Review of a three-helix minibinder against a bacterial DUF4168 domain-containing protein

The starting design is a 63-residue minibinder that lays its first and third helices against the helices of a bacterial DUF4168 domain-containing protein. All structures and binding effects here are predictions from computer models, not measurements.

Target sequence: MNILKRVKALILSLIICSTAVMAQNMPMQQIAPADSVSDSELEQFVIIAQELQGIRMELDSMVVAKLEEEGMSTARFQEIMQSKQNPEGEEIELTTKEEETVANMQSFLQQASMSAQKQQMQSIQDSEMSAQRFQSIAQAMQSNKDLAMRMQTMAMEMESK

Starting design: MNKKLKKFIINILLDLLFFLRFQNGGDDDDDVDDLFSSVYKAVMDDDDFDEDIKLSALILKFI

Predicted starting complex, target first:
């Protein structure tokens, strides 16, 4: 069980059981049938996806800039993070400076991710597509290559205009 | 043929996973976790993906 999920439910202590149940009762949205996605809806989807990609890329750029400020290379940061994800590998030793940098990055990302979350919500709220519909179309793209190709063609046409 | 389409699909899936991660503060849905694992493996195991895409996947894993 994800500890962060339980901590978030704790903030709503008067609804502890209902919050945990709601999170478990909200599975991924149903996959949208490919035939149900009109060209107009696909255009709206691509606009939102491009906005979300911009937010994600901004977060990535902030991480790179913060690492540069801290004096740690992106390659070294990736090595450290990958070592934390390898349960069978030996832990790499970090210097005291590197431990401080990783802690600073964790604190920094906590703040930056909150800002990114606000921007993502605003992008969808400003759109005519519900968050539920966006998710269902994105999931359909994973399993339907023809839909994915329609999306890619739409995105390329929109960028050239 | 499929490098451009694969990169497009991966970017959309990363956008979705970032959106889902920030909704509800890292939802621990098994279906979401399975999707992330598939995307992460696809990105990290394929040398054809750009370093910025790999960084995106690592950042998502870290948060």
């Amino acid at each position: 069980m994800n500890i962060l999920k339980r901590v978030k439910a704790l903030i709503l202590s008067l609804i502890i059981c209902s919050t945990a149940v709601m999170a478990q009762n909200m599975p991924m949205q149903q996959i949208a049938p490919a035939d149900s996605v009109s060209d107009s809806e696909l255009e709206q989807f691509v606009i939102i996806a491009q906005e979300l990609q911009g937010i994600r890329m901004e977060l990535d750029s902030m991480v790179v800039a913060k690492l540069e400020e801290e004096g740690m290379s992106t390659a070294r940061f990736q090595e450290i993070m990958q070592s934390k994800q390898n349960p069978e590998g030996e832990e790499i030793e970090l210097t005291t400076k590197e431990e401080e940098t990783v802690a600073n990055m964790q604190s920094f990302l906590q703040q930056a991710s909150m800002s990114a979350q606000k921007q993502q919500m605003q992008s969808i709220q400003d759109s005519e597509m519900s968050a539920q519909r966006f998710q269902s179309i994105a999931q359909a793209m994973q399993s339907n290559k023809d839909l994915a190709m329609r999306m890619q063609t739409m995105a390329m046409e929109m960028e050239s205009k | 043929m499929n490098k451009k389409l694969k990169k497009f699909i991966i970017n959309i899936l990363l956008d979705l996973l970032f959106f889902l991660r920030f909704q509800n503060g890292g939802d621990d849905d098994d279906d979401v976790d399975d999707l992330f694992s598939s995307v992460y493996k696809a990105v990290m195991d394929d040398d054809d993906f750009d370093e910025d895409i790999k960084l995106s996947a690592l950042i998502l894993k870290f948060i």

On the binder's first helix, Leu5, Phe8, Ile9, Ile12 and Leu16 cover a largely nonpolar target surface that includes Phe45, Phe134, Ala138, Met141, Ala148 and Met151. Further along, binder Phe19 and Phe22 reach the target stretch from Ser113 to Ala131. Target Arg56 forms a salt bridge with binder Asp15, hydrogen-bonds to binder Asn11 and Ser56, and rests against binder Leu14 and Phe18. From the third helix, Leu58, Ile59 and Phe62 meet target Val63, Met81 and Leu109, while Tyr40 on the second hydrogen-bonds to target Gln85. All mutations are in the binder, and each step is compared with the working design, the best so far.

Step 1. As far as predicted binding goes, Ile9Arg/Asp31Asn/Met44Ser is detrimental. Arg9 keeps the isoleucine's contacts with target Met141 and Ala148 and adds hydrogen bonds to the nearby target backbone. However, the binder shifts, and its Phe8 and Phe19 lose target Met141 and Gln120, respectively. Positions 31 and 44 contribute little before or after. The new bonds may not repay the disturbed packing.

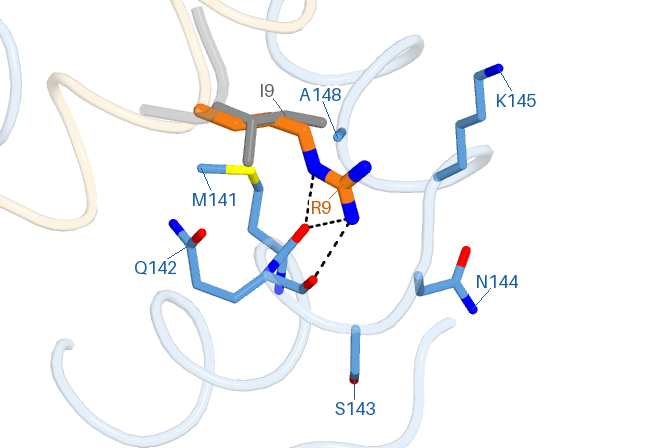
Ile9Arg beside target Met141, Gln142 and Ala148, with the old side chain gray, the new one orange and target residues blue. These views use one predicted model apiece and draw its polar contacts as dashes; some don't hold up in repeat predictions, and the text doesn't count them.

Step 2. The Asn11Gln/Leu16Met/Leu35Pro variant is predicted to bind far more weakly than the working design. Gln11 hydrogen-bonds to target Gln53 instead of Arg56, and binder Leu14 and Phe18 also leave that arginine as the pose moves. Met16 retains target Phe134 and Ala138 but loses Gln135. Proline, which lacks a backbone amide hydrogen, may also disrupt the second helix.

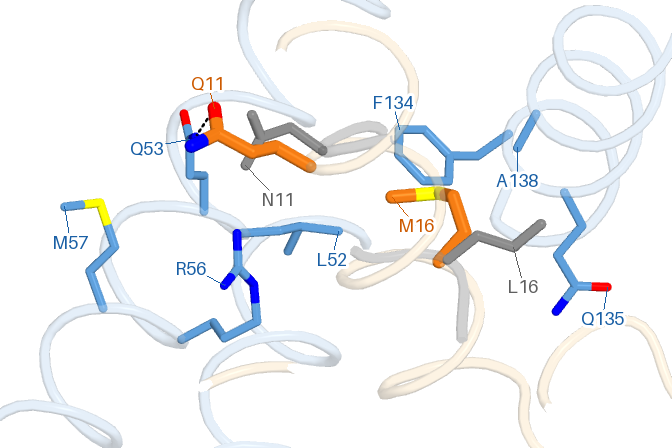
Leu16Met and Asn11Gln with target Gln53, Arg56, Phe134, Gln135 and Ala138.

Step 3. Introducing Leu14Asp/Phe22Leu/Leu58Arg sharply lowers predicted affinity, and the variant cannot be placed reliably on the target. Leu14 lay against target Arg56, Phe22 against Ser113 through Gln120, and Leu58 against Gln78 and Met81. Charging both leucine sites while shrinking the aromatic plausibly removes too much nonpolar contact, but there are no dependable new contacts to test this against.

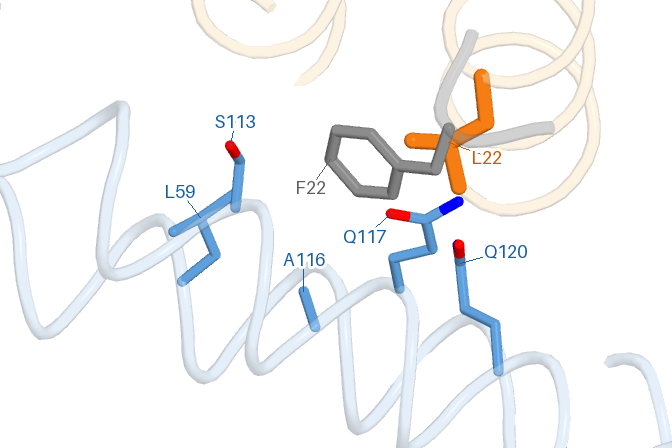
Phe22Leu, laid onto the earlier design's pose, near target Ser113, Ala116, Gln117 and Gln120.

Step 4. Leu5Ala/Phe19Tyr/Phe22Tyr, all in the first helix, weakens predicted binding. Ala5 only grazes the target surface around Gln152 that leucine covered. Tyr19 keeps target Ile124 but exchanges Gln120 and Ala131 for Met121, and Tyr22 moves toward target Lys118 and Met121. Neither new hydroxyl finds a hydrogen bond with the target, so little seems to offset the smaller side chain at position 5.

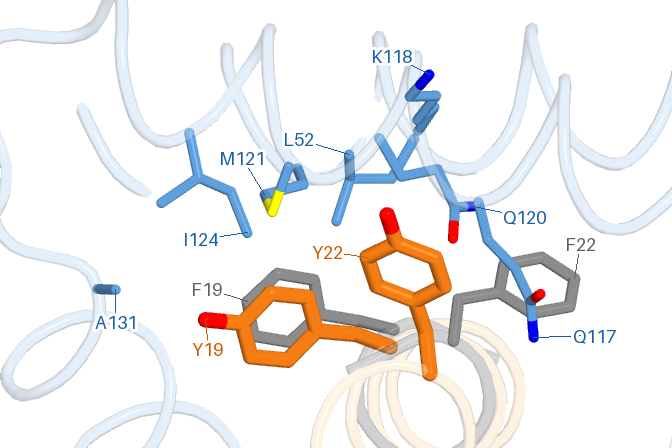
Phe19Tyr and Phe22Tyr among target Gln117, Lys118, Gln120, Met121, Ile124 and Ala131.

Step 5. Here is what Ile12Asp/Phe18Leu/Ile59Phe does: it lowers predicted affinity greatly and leaves the binding mode uncertain. Ile12 sat among target Phe45, Ala138 and Met141, where a carboxylate would shed water without finding a charged partner. That is a likely cost, though it cannot be separated from the smaller residue at 18, by target Arg56, or the bulkier one at 59, by target Val63.

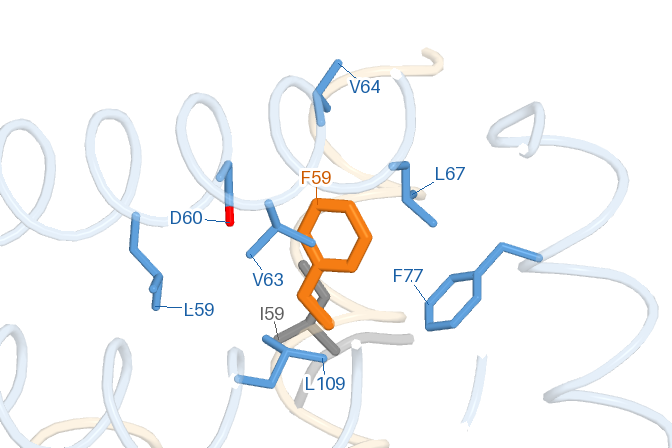
Ile59Phe with target Leu59, Asp60, Val63, Phe77 and Leu109.

Step 6. For predicted binding, Asn11Trp/Ser56Trp/Ile59Asn is strongly detrimental. Both tryptophans lean against target Arg56, but the hydrogen bonds that Asn11 and Ser56 made to it are gone, as is the serine's bond to target Asp60. Asn59 gives up the isoleucine's hold on target Asp60 and Val63. The binder shifts, taking Phe8 and Ile12 off target Met141. Bulk appears to be a poor substitute for small polar groups around the arginine.

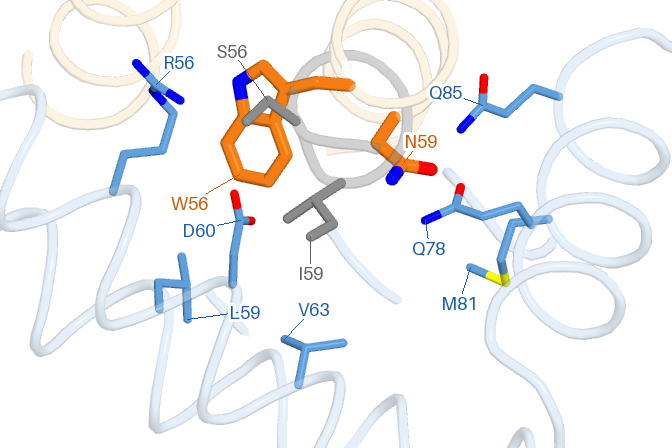
Ile59Asn and Ser56Trp near target Arg56, Leu59, Asp60 and Val63.

Step 7. Against the working design, the Ile12Glu/Asp15Glu/Phe18Tyr variant is expected to bind much more weakly. Glu12 keeps target Met141 but loses Phe45 and Ala138, again suggesting that this site suits a nonpolar residue. Glu15 preserves the salt bridge to target Arg56 and reaches the backbone of Gln53, yet binder Asn11 and Leu14 lose contacts with the arginine. Tyr18 no longer touches target Leu59.

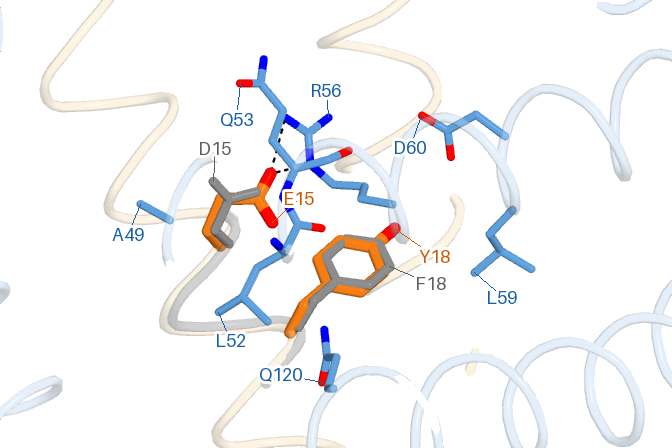
Asp15Glu and Phe18Tyr around target Leu52, Gln53, Arg56 and Leu59.

Step 8. Introducing Phe18Leu/Gln23Val/Asn24Tyr raises predicted affinity, and the variant becomes the working design. Leu18 retains target Arg56 and Leu59 while adding Gln117 and Gln120, with a backbone hydrogen bond to Gln117. Binder Phe19 and Phe22 now both touch target Met121. Val23 is marginal and Tyr24 has no lasting contact, so a better fit of leucine between the target helices is the likeliest explanation, though it is not isolated. If so, its companions in step 5 masked the benefit.

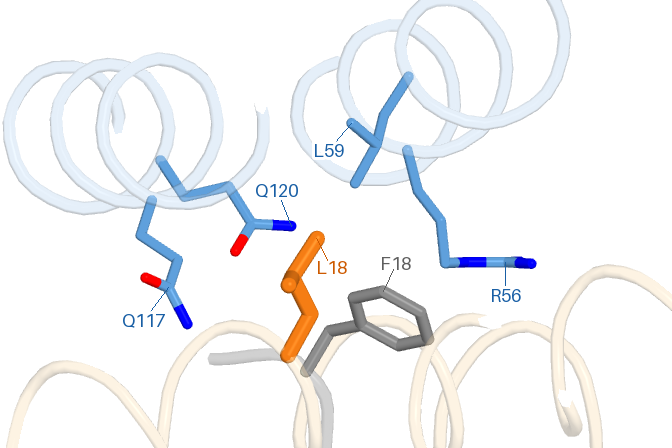
Phe18Leu between target Arg56, Leu59, Gln117 and Gln120.

Step 9. Leu13Phe/Leu20Val/Val23Gly, along the first helix, greatly weakens predicted binding. Phe13 meets target Gln142 just as leucine did, while the shorter Val20 loses target Gln135. Gly23 makes only a glancing contact, and neighboring Phe22 comes away from target Lys118 and Met121. Valine and glycine both favor helices less than the residues they replace, so this end of the helix may loosen.

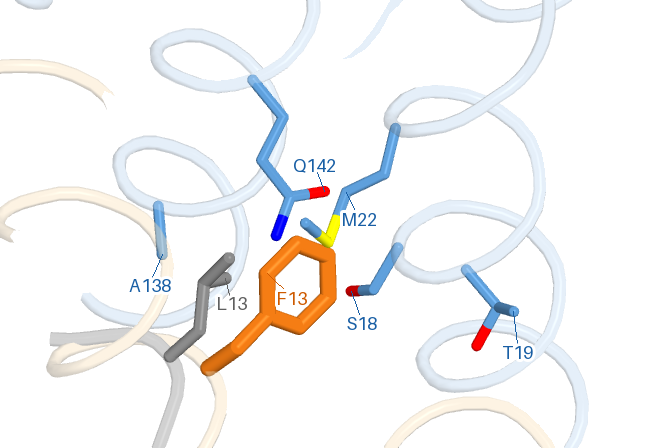
Leu13Phe near target Ala138 and Gln142.

Step 10. The effect of Asp15Glu/Leu18Phe/Asp31His is a large drop in predicted affinity. The restored Phe18 loses target Arg56 and the backbone bond to Gln117. Glu15 keeps the salt bridge, but as in step 7, binder Asn11 loses its backbone bond to the arginine, which hints that the longer acid disturbs the arrangement. His31 picks up target Ile15, without rescuing the variant.

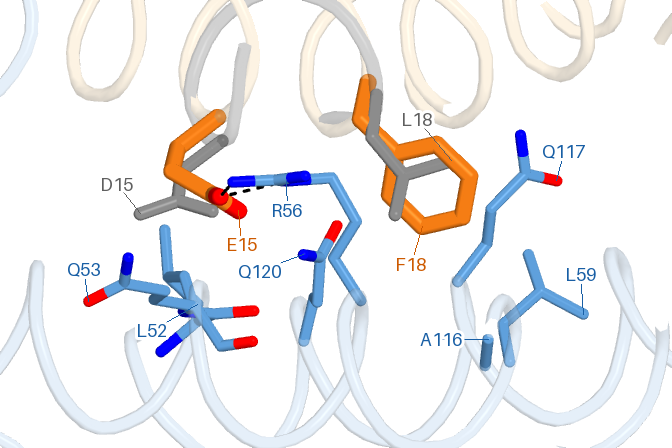
Asp15Glu and Leu18Phe with target Gln53, Arg56, Leu59, Gln117 and Gln120.

Step 11. In terms of predicted binding, Asn11Gln/Leu18Asn/Ser56Trp is highly detrimental. Gln11 and Trp56 forfeit the hydrogen bonds to target Arg56, although the tryptophan rests against it and target Leu59. Asn18 keeps the backbone bond to target Gln117 but none of the leucine's packing. The binder moves, and its Phe8 loses target Met141, Gln152 and Ala155, so changes around the arginine seem to carry along the helix.

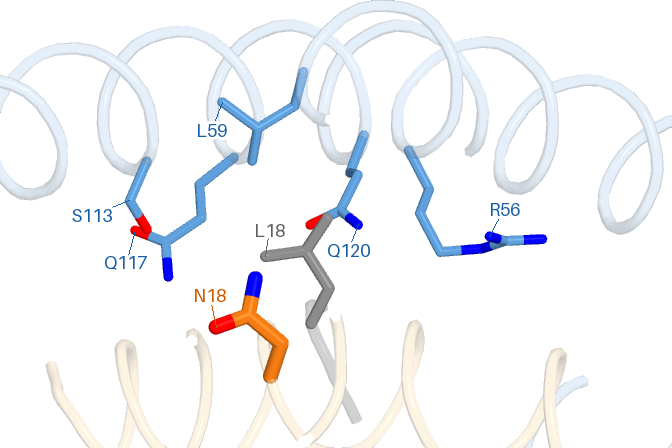
Leu18Asn with target Arg56, Leu59, Gln117 and Gln120.

Step 12. The Asp31Glu/Ile53Val/Leu58Ile variant and the working design are predicted to bind about equally, so the mutations are not kept. Positions 31 and 53 have no persistent target contact in either form. Ile58 covers target Gln78, Met81 and Gln82 as leucine did, suggesting that this site accepts either branching pattern in a nonpolar residue of this size.

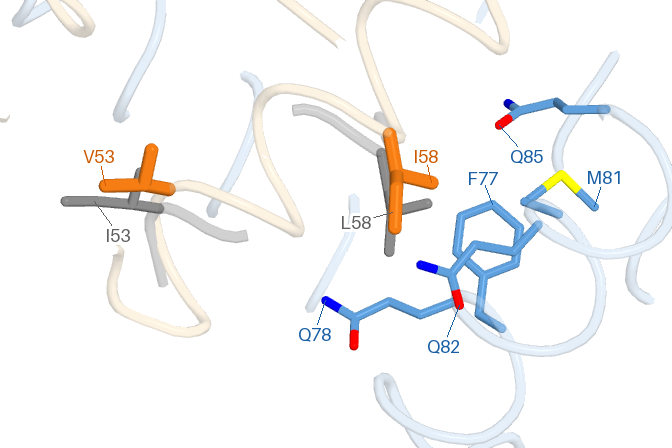
Leu58Ile and Ile53Val, with target Gln78, Met81 and Gln82.

Step 13. Making Leu20Glu/Phe22Leu/Tyr24Thr lowers predicted affinity. Glu20 only brushes target Gln135, which leucine lay against. Leu22 keeps target Gln117 but loses Lys118 and Met121, probably because it lacks the reach of the ring. Thr24 is peripheral, and a new salt bridge from binder Asp29 to target Lys8 does not make up the difference.

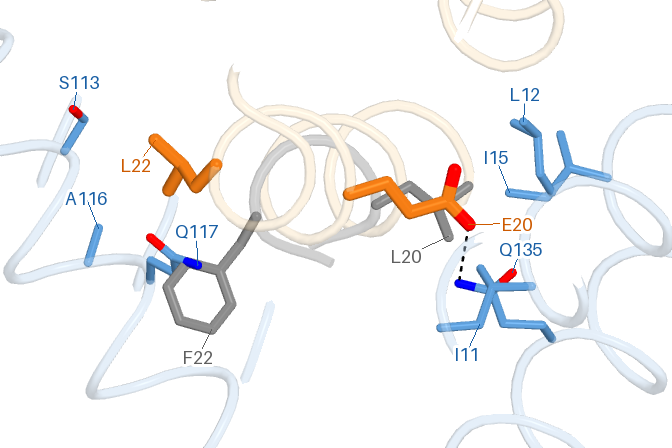
Phe22Leu and Leu20Glu near target Ala116, Gln117 and Gln135.

Step 14. Lys4Asn/Arg21Tyr/Asp31Met, spread over the first two helices, leaves predicted binding essentially as it is and is not carried forward. The hydrogen bond from position 4 to target Gln152 involves backbone and survives the swap. Tyr21 skims target Gln117 as arginine did, and Met31 finds no regular partner. These side chains appear to matter little to the interface.

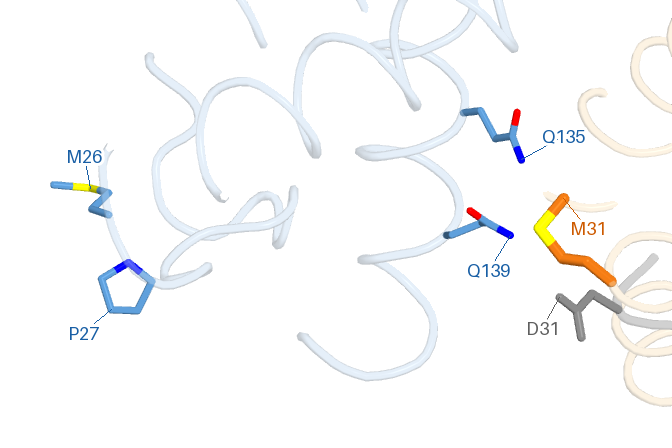
Asp31Met near target Met26, Pro27, Gln135 and Gln139.

Step 15. Here is what Phe8Met/Asp29Asn/Lys54Arg does: it raises predicted affinity, giving a new working design. Met8 keeps target Met151 and Gln152 but releases Met141 and Ala155. Binder Ile12 switches from target Met141 to Met151, binder Met1 reaches target Lys145, and binder Asp15 gains a bond to the backbone of target Gln53. Asn29 stays clear of the target, and Arg54 remains at the edge of target Gln78. Flexible methionine may let the helix settle better, but the contacts do not establish which mutation helps.

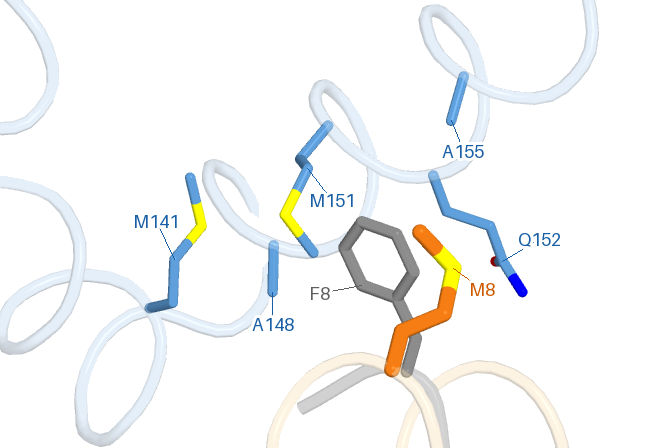
Phe8Met with target Met141, Ala148, Met151, Gln152 and Ala155.

Step 16. Where predicted binding is concerned, Lys4His/Leu5Trp/Ile59His is very detrimental. His4 stays marginal, and Trp5 adds target Lys145 while binder Met1 loses it. His59 retains target Val63 and Leu109, adds Leu59 and hydrogen-bonds to Asp60. These contacts do not explain so large a loss, although burying a polar ring among aliphatic side chains could contribute.

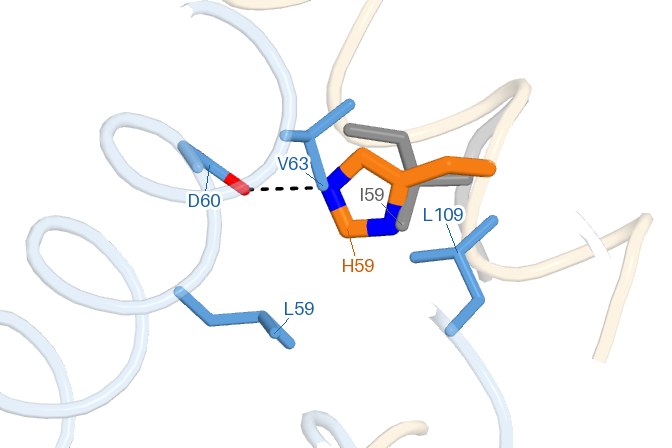
Ile59His among target Leu59, Asp60, Val63 and Leu109.

Step 17. Compared with the working design, the Leu13Gln/Asp15Asn/Tyr40Phe variant has weaker predicted binding. Asn15 still hydrogen-bonds to target Arg56, but being neutral it cannot form the salt bridge. Phe40 lacks the hydroxyl for bonding to target Gln85 and scarcely reaches it. Gln13 stays on target Gln142 and gains a bond to the backbone of Ala138, apparently too little to compensate.

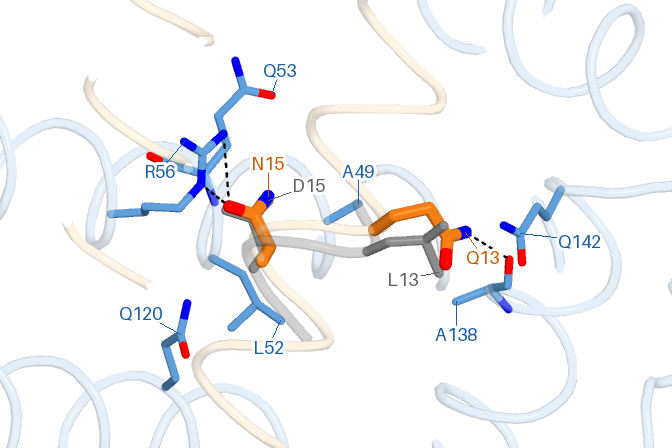
Asp15Asn and Leu13Gln with target Gln53, Arg56, Ala138 and Gln142.

Step 18. Introducing Leu13Asn/Tyr40His/Glu51Ser reduces predicted affinity. Asn13 adds a hydrogen bond to target Gln142, and Ser51 makes a backbone bond with target Gln78, which glutamate only grazed. The shorter His40 loses the bond to target Gln85. This step and the previous one both make position 13 polar and remove Tyr40, so either change could account for the loss.

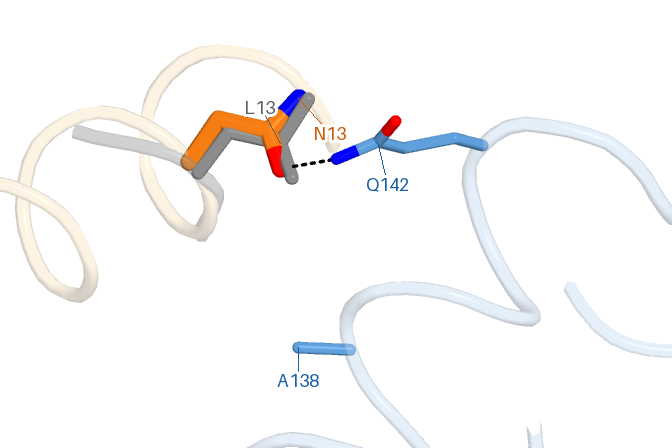
Leu13Asn beside target Ala138 and Gln142.

Step 19. Leu18Glu/Asp31Ser/Leu58Ser, with a mutation in each helix, severely weakens predicted binding. Glu18 makes only faint contacts where leucine was well seated, and forms no salt bridge despite being near target Arg56. Ser58 is too small to cover target Met81 and Gln82, and Ser31 loses the contact with target Met28 that Asp31 has in the working design. Binder Phe19 also leaves target Gln120. Lost packing at 18 and 58 is the probable cause.

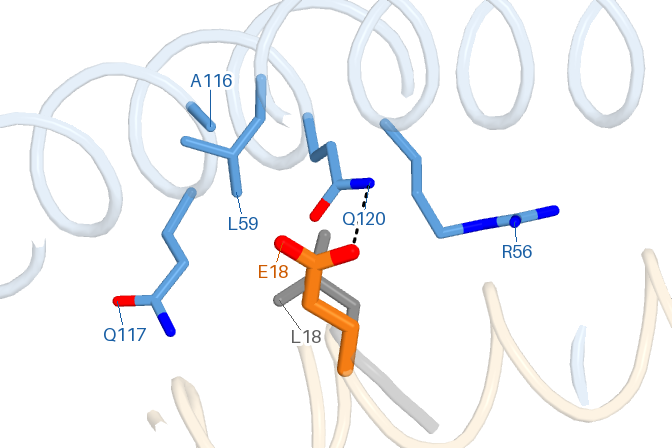
Leu18Glu with target Arg56, Leu59, Ala116, Gln117 and Gln120.

The best design overall comes from step 15 and carries Phe8Met/Phe18Leu/Gln23Val/Asn24Tyr/Asp29Asn/Lys54Arg. It is predicted to bind far better than the starting design, and its interface is modelled with confidence.

Final design: MNKKLKKMIINILLDLLLFLRFVYGGDDNDDVDDLFSSVYKAVMDDDDFDEDIRLSALILKFI

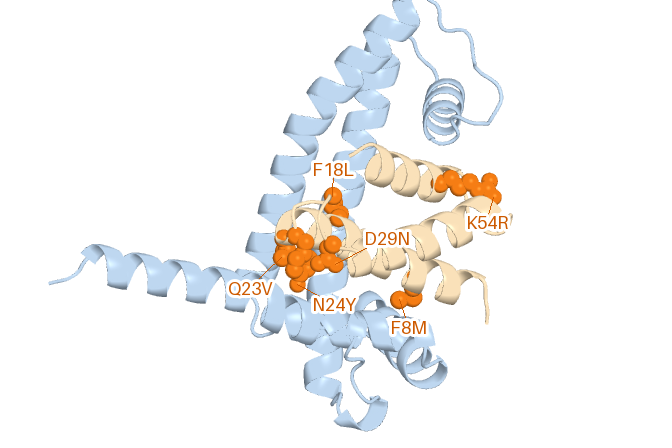
The final complex, with the target pale blue, the binder pale orange and side chains that differ from the start as orange spheres.

Because every step combines mutations, preferences at single positions are inferences. The predictions favor a first helix with a continuous nonpolar face: Leu5 and Met8 near target Ala148 and Met151, Ile12 against target Phe45 and Ala138, and Leu16 and Leu20 by target Gln135. Leucine looks best at binder position 18, between target Arg56 and Gln117, and phenylalanines at 19 and 22 suit the surface around target Met121. On the third helix, the predictions favor leucine or isoleucine at 58 against target Met81 and isoleucine at 59 against target Val63. Binder Phe62, never varied, fills the space by target Phe77, Met105 and Leu109.

The polar center is target Arg56, where the favored partners are short: binder Asp15 for the salt bridge, and Asn11 and Ser56 for hydrogen bonds. Binder Tyr40, bonded to target Gln85, also appears worth keeping, while binder positions 4, 21, 31 and 53 offer some freedom. The predictions disfavor acids at binder positions 12 and 18, longer or bulkier residues at 11, 15 and 56, polar or aromatic replacements at 59, and proline or glycine within the helices. Above all, they disfavor giving up nonpolar packing for an extra hydrogen bond.